User: The target is an O-methyltransferase domain-containing protein from Rhabditida: MLGAPEVLQMGKNMIKLIKAKRILDIGTFTGASALAWAFASSPDSEILSMDISHGSLRITKKIFEKIPDIAKKINFKLGHALETLDTLIANGESGNWDFAFIDADKENYPNYYERCVQLLRSGGIILIDNALWNGKVVGENKDYATECIDKVNQLAYKDNRVDNILLTLGDDKHLINFDGIER

The starting minibinder is: MSEEDKRILAEQKAQLSKIPASQALAKKFLEILISQAQAGEFDEEIDYVIETARLLLEFAINS

In silico complex, binder last:
Amino acid sequence: MLGAPEVLQMGKNMIKLIKAKRILDIGTFTGASALAWAFASSPDSEILSMDISHGSLRITKKIFEKIPDIAKKINFKLGHALETLDTLIANGESGNWDFAFIDADKENYPNYYERCVQLLRSGGIILIDNALWNGKVVGENKDYATECIDKVNQLAYKDNRVDNILLTLGDDKHLINFDGIER
Amino acid sequence: MSEEDKRILAEQKAQLSKIPASQALAKKFLEILISQAQAGEFDEEIDYVIETARLLLEFAINS
Repeated sequence: MLGAPEVLQMGKNMIKLIKAKRILDIGTFTGASALAWAFASSPDSEILSMDISHGSLRITKKIFEKIPDIAKKINFKLGHALETLDTLIANGESGNWDFAFIDADKENYPNYYERCVQLLRSGGIILIDNALWNGKVVGENKDYATECIDKVNQLAYKDNRVDNILLTLGDDKHLINFDGIER
Repeated sequence: MSEEDKRILAEQKAQLSKIPASQALAKKFLEILISQAQAGEFDEEIDYVIETARLLLEFAINS
């Protein structure tokens, strides 16, 4: 399922609020979120959009290259997102990013979250598209994806490096995490 | 593409005029996407095109 338009609107408002320039987009799919971040951010911004597959990106790639003001902002990076995030940290980029969006393989959400907390500056924002569907996985055993979503929610709730807000949009839940907020 | 798809694309094209000037980049991208879809460039992906256009139109108009 493609992300809800409300999540993209929320991300737009947050990017504008904190004047985010360096943006991590974990999960590319069609490229809609990366485009949204490019539309919301200043002309000198950069969006690093990470996915192991560009199979659904064909349409966006064909068009965005024709628009230099968009093309200069977005790097569609093919590869394992954790590997890319770890490389950024190894290259000394901790604390140098402003906004992160997580909308990818649910099983890695705790791993993505930890890297994003390290990479984001104080006052940066992590937005997680955390879609839990109407108790279809409630029973004696949760599936692994649901367990990983629960784990990232618990990590964020207990994390003294961040403040977090859990928002319900219809039946979906979305986690907003403000990294290193010094109030 | 189906006649329903053609109707939806025409409606989406009409919505381009609602995009505010502050979202000129979104408008430029959507103009090309919708125009190329109408020309048959994306028949195999038309469902994804229509959904992508819907999301980005809503994003841009609600600025």

Reply: Every structure and change in binding described here is predicted, not measured.

User: The first step puts valine in place of the binder's Glu41, a loop residue that forms a salt bridge with target Lys62. How does that alter the way the binder recognises the target?

Reply: Predicted recognition worsens. Val41 makes no lasting target contact, probably because a short, uncharged side chain cannot pair with lysine. The starting design remains the reference, the best so far, on which the next swap is made.

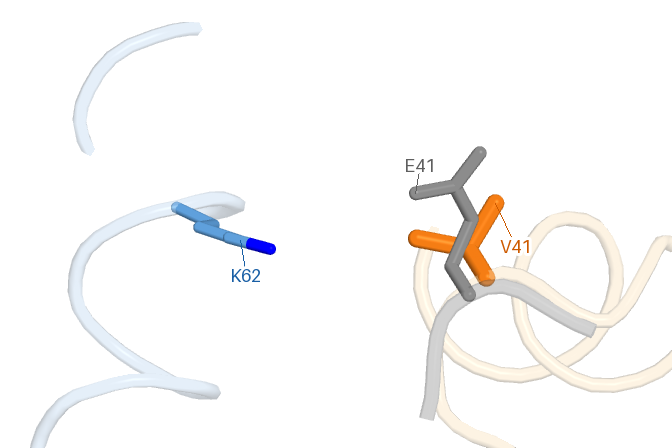
Valine in place of Glu41 beside target Lys62, with the old side chain gray, the new one orange and target residues blue. Each close-up shows one of several predicted models, with close polar atoms joined by dashes; the text follows the consensus of the predictions, so the two can differ.

User: Next is methionine in place of Ala26, which sits in helix 2 against target Phe39. For binding, is this an upgrade or a downgrade?

Reply: A large predicted downgrade. The binder can no longer be placed reliably on the target. Alanine may fit a gap too tight for methionine.

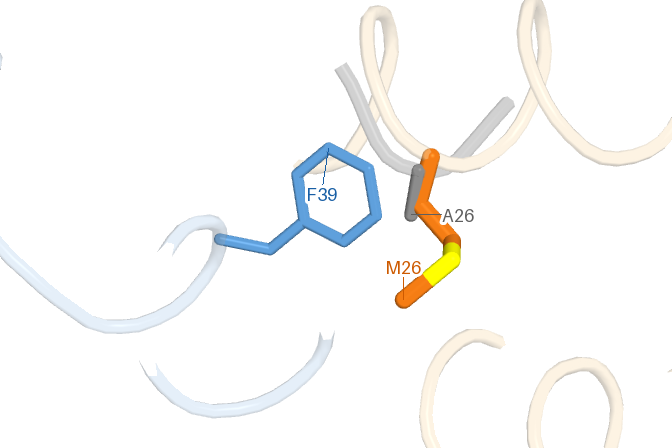
Methionine in place of Ala26, with target Phe39.

User: Phe59, in binder helix 3, rests on target Leu8, Lys12, Ala36 and Phe39, with a backbone hydrogen bond to Lys12. What's the likely effect of tyrosine in its place?

Reply: Likely a loss in binding, and the computed docking is uncertain. The added hydroxyl may be hard to accommodate in this largely nonpolar site.

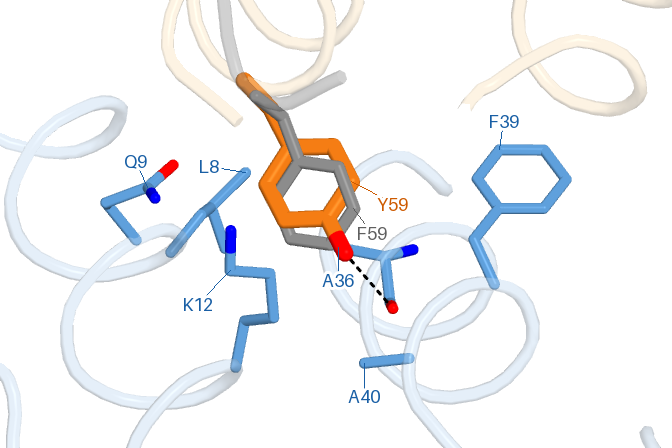
Tyrosine in place of Phe59, with target Leu8, Lys12, Ala36 and Phe39.

User: Now two swaps in helix 2: histidine in place of Leu25 and leucine in place of Phe29. Leu25 touches target Phe39, Asp69 and Ile70, while Phe29 nestles among target Leu35, Phe39, Thr60, Ile63, Phe64, Ile67 and Ile70. Is binding up, down or flat?

Reply: Sharply down in the prediction, with no dependable bound arrangement. Histidine adds polarity and leucine removes a ring, so either could disturb the hydrophobic packing. This step cannot separate them.

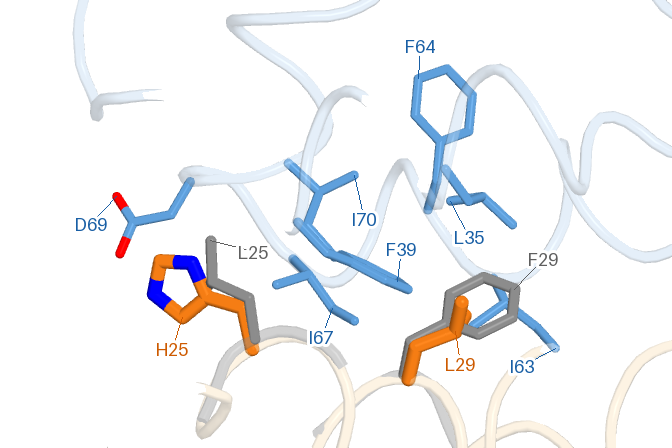
Histidine in place of Leu25 and leucine in place of Phe29, overlaid on the reference pose near target Phe39, Ile67 and Ile70.

User: What does leucine in place of Phe29 alone, in that same hydrophobic patch, do to the strength of the complex?

Reply: It greatly weakens the modelled complex, even with Leu25 intact. The binder's position is again unresolved. Leucine is hydrophobic, but probably cannot fill the space a broad, flat ring does.

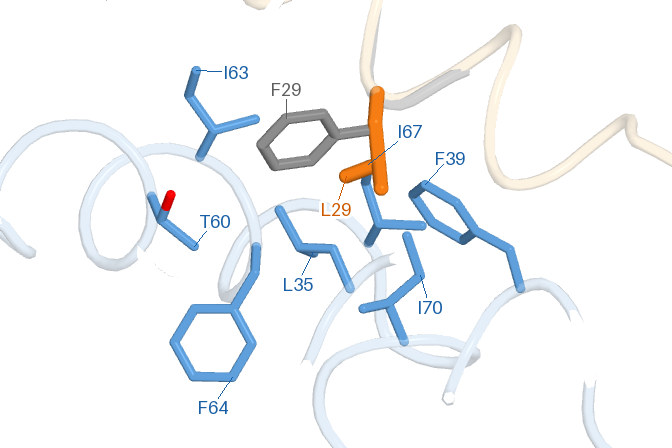
Leucine in place of Phe29, overlaid on the reference pose among target Leu35, Phe39, Ile63 and Phe64.

User: Arg54, in binder helix 3, only grazes target Pro5. How does methionine in its place alter recognition?

Reply: Predicted recognition worsens greatly, and no clear binding mode emerges. So faint an original contact doesn't explain a loss this large.

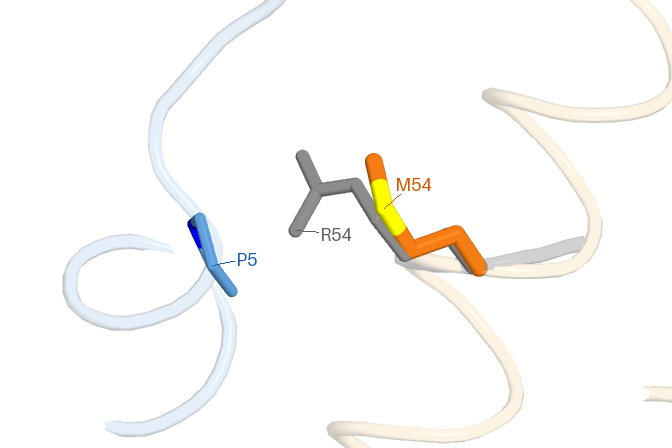
Methionine in place of Arg54, overlaid on the reference pose near target Pro5.

User: This step puts methionine in place of Leu56 and tryptophan in place of Phe59, both in helix 3. Leu56 leans on target Phe39, and Phe59 occupies the site around target Leu8 and Ala36. Upgrade or downgrade?

Reply: A predicted downgrade. The geometry is too uncertain to assign new contacts. Tryptophan may be too bulky for the site, but neither swap is isolated here.

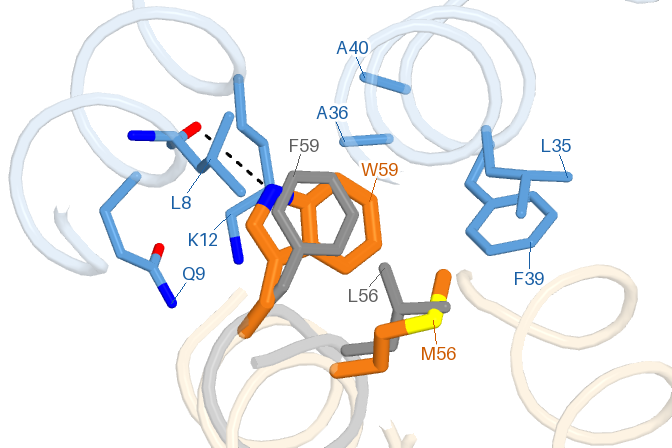
Methionine in place of Leu56 and tryptophan in place of Phe59, with target Leu8, Lys12, Leu35 and Phe39.

User: Gln36, in binder helix 2, lightly brushes target Lys62, Ile63 and Lys66. What's the likely effect of tyrosine in its place?

Reply: Likely no real change in computed binding, so the swap is not kept. Tyr36 settles against those residues. Binder Ile32 also reaches target Lys66, while Glu41 gains a backbone hydrogen bond to target Arg58 and Phe42 packs against that arginine. However, binder Phe29 loses target Thr60, and binder Phe42 loses target Ile63. The gains and losses may cancel.

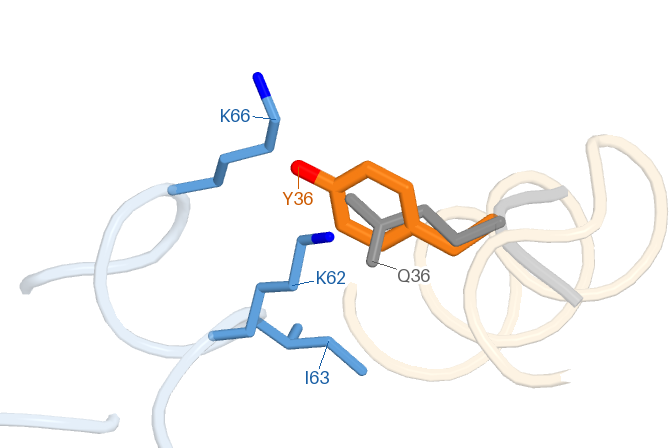
Tyrosine in place of Gln36, with target Lys62, Ile63 and Lys66.

User: Up, down or flat: binding with valine in place of Leu56, the helix 3 residue lying against target Phe39?

Reply: Far down, as modelled, and the binder finds no convincing placement. Valine is shorter and branches close to the backbone, so it may both fall short of Phe39 and suit the helix less well.

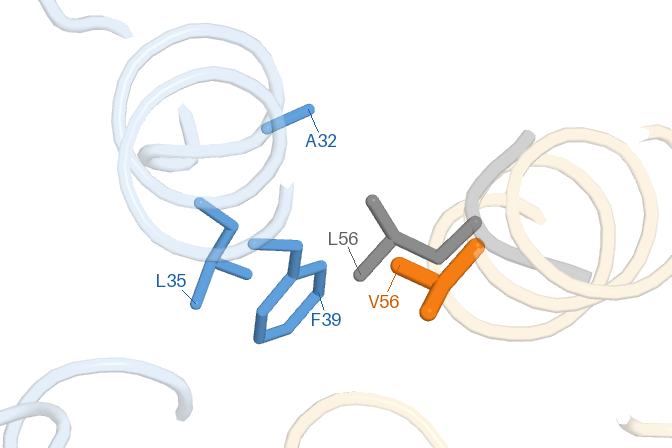
Valine in place of Leu56, with target Ala32, Leu35 and Phe39.

User: Its helix neighbour Leu55 covers target Ala4 and Pro5. What does glutamine in place of Leu55 do to the strength of the complex?

Reply: It is predicted to weaken it severely. The new contacts can't be established, but a polar amide is plausibly a poor cover for this nonpolar surface near the target's N-terminus.

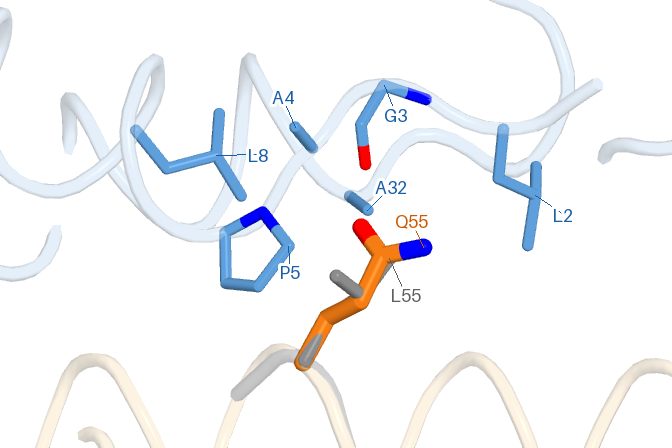
Glutamine in place of Leu55, overlaid on the reference pose near target Leu2, Ala4, Pro5 and Leu8.

User: Next, glycine in place of Phe42 comes with tyrosine in place of Phe59. Phe42 reaches from a loop onto target Ile59 and Ile63, while Phe59 sits by target Leu8, Lys12, Ala36 and Phe39. How does recognition change?

Reply: Predicted recognition worsens greatly, leaving no trustworthy docking. Tyrosine alone costs less, which suggests that glycine adds to the damage, perhaps by removing the ring's packing and loosening the loop.

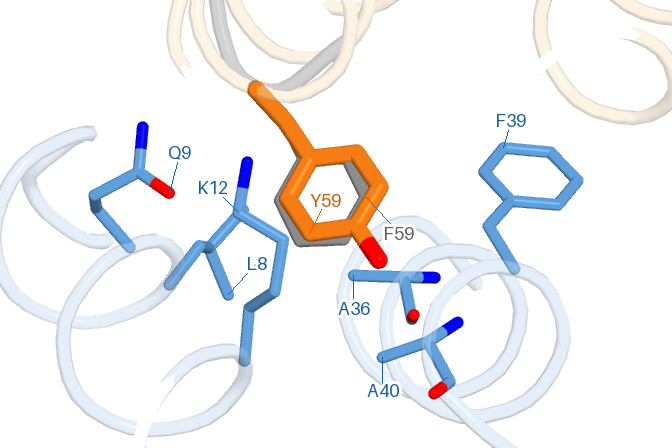
Tyrosine in place of Phe59, overlaid on the reference pose near target Leu8, Lys12, Ala36 and Phe39.

User: Back to helix 2 and its faint contact with target Lys62, Ile63 and Lys66. Is methionine in place of Gln36 an upgrade or a downgrade?

Reply: Neither; the prediction is a sideways move. Met36 lies along Lys62 and Lys66. As with tyrosine, more contact with these flexible lysines seems to add little. The starting design is still the reference.

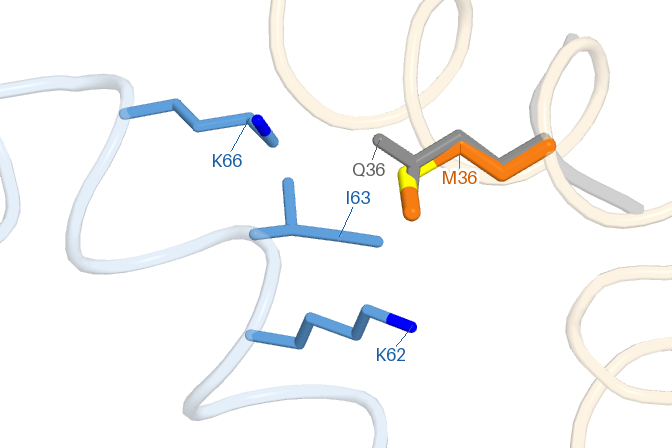
Methionine in place of Gln36, with target Lys62, Ile63 and Lys66.

User: What's the likely effect of valine in place of Phe29, the helix 2 ring in the patch around target Phe39, Ile63 and Phe64?

Reply: Likely a large loss in binding, with no well-defined complex predicted. Like leucine, valine probably leaves too much of the ring's space empty.

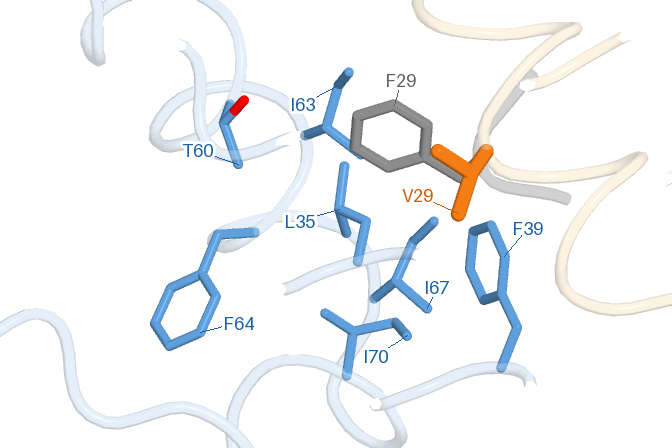
Valine in place of Phe29, with target Leu35, Phe39, Ile63 and Phe64.

User: Gln23, in the binder loop just before helix 2, skims target Lys12, Lys16 and Phe39. What does methionine in its place do to the strength of the complex?

Reply: It greatly strengthens the predicted complex, and this variant becomes the reference. Met23 presses against Lys12 and Phe39, and binder Asn62 gains a backbone hydrogen bond to target Lys12. A flexible, nonpolar side chain probably suits the phenyl ring and lysine's hydrocarbon stem better than an amide does.

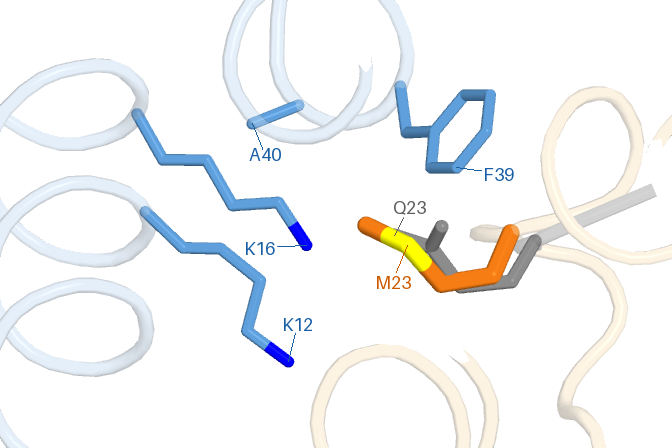
Methionine in place of Gln23, with target Lys12, Lys16, Phe39 and Ala40.

User: With Met23 carried forward, leucine goes in place of Gln15, a helix 1 residue with no persistent target contact. Is binding up, down or flat?

Reply: Far down in the prediction, so Gln15 stays. Leu15 doesn't engage the target either, but binder Phe29 loses target Phe64, and binder Tyr48 loses target Thr30 and Ile59. The effect appears indirect, perhaps through a shift in how the binder's helices sit together.

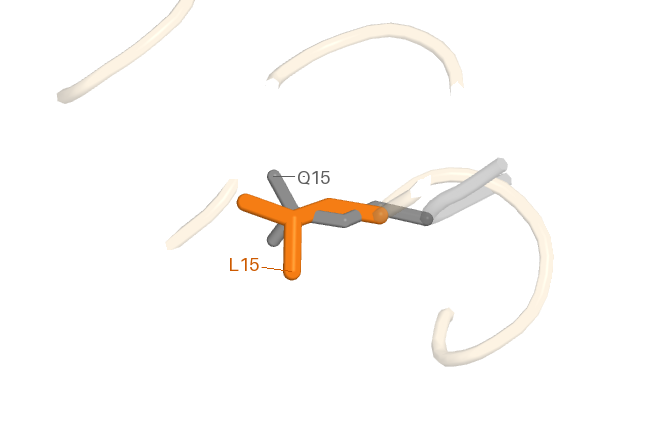
Leucine in place of Gln15, with no target residue near enough to be drawn.

User: Now proline in place of Ala24 and tyrosine in place of Phe29, both in helix 2. Ala24 has no regular target contact, and Phe29 fills the hydrophobic patch. How does the pair alter recognition?

Reply: Predicted recognition improves, and both swaps join the reference. Pro24 makes no stable target contact. Tyr29 keeps target Leu35, Phe39, Ile63, Phe64, Ile67 and Ile70, but not Thr60. Tyrosine preserves the ring that leucine and valine lack, and proline may steady the start of the helix, but neither can be credited alone.

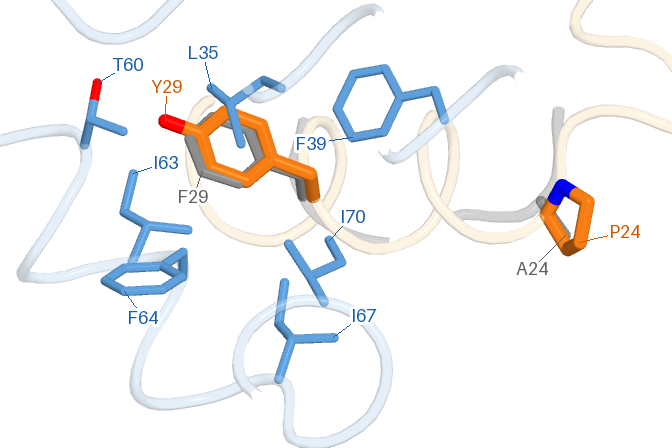
Proline in place of Ala24 and tyrosine in place of Phe29, with target Leu35, Phe39, Ile63 and Phe64.

User: Which design is best overall?

Reply: The one carrying Met23, Pro24 and Tyr29, which is predicted to bind far better than the start and has a confidently modelled interface: MSEEDKRILAEQKAQLSKIPASMPLAKKYLEILISQAQAGEFDEEIDYVIETARLLLEFAINS

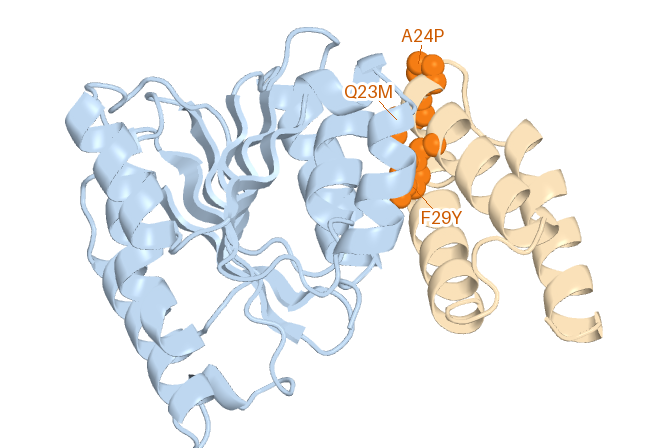
The whole final complex, with the target pale blue, the binder pale orange and the side chains that differ from the start as orange spheres.

User: What does this target want from a binder?

Reply: The predictions favor close hydrophobic cover of target Phe39 and the adjoining Ile63, Ile67 and Ile70. On the binder, that means an aromatic ring at 29, methionine at 23, a small alanine at 26 and leucine at 56, with Leu25 alongside. Tyrosine at 29 is favored together with proline at 24.

Toward the target's N-terminus, they favor binder Leu55 and Phe59. Around target Arg58, Ile59 and Lys62, the best design keeps the Phe42 ring and the salt bridges from Glu41 and Glu45, though Glu45 is never varied. Binder position 36 accepts tyrosine or methionine without clear benefit.

They disfavor smaller aliphatic residues at 29, bulk at 26, valine at 41 or 56, glutamine at 55, tyrosine at 59 and probably glycine at 42. They also favor keeping Gln15 and Arg54, where hydrophobic swaps are costly despite little or no direct contact with the target.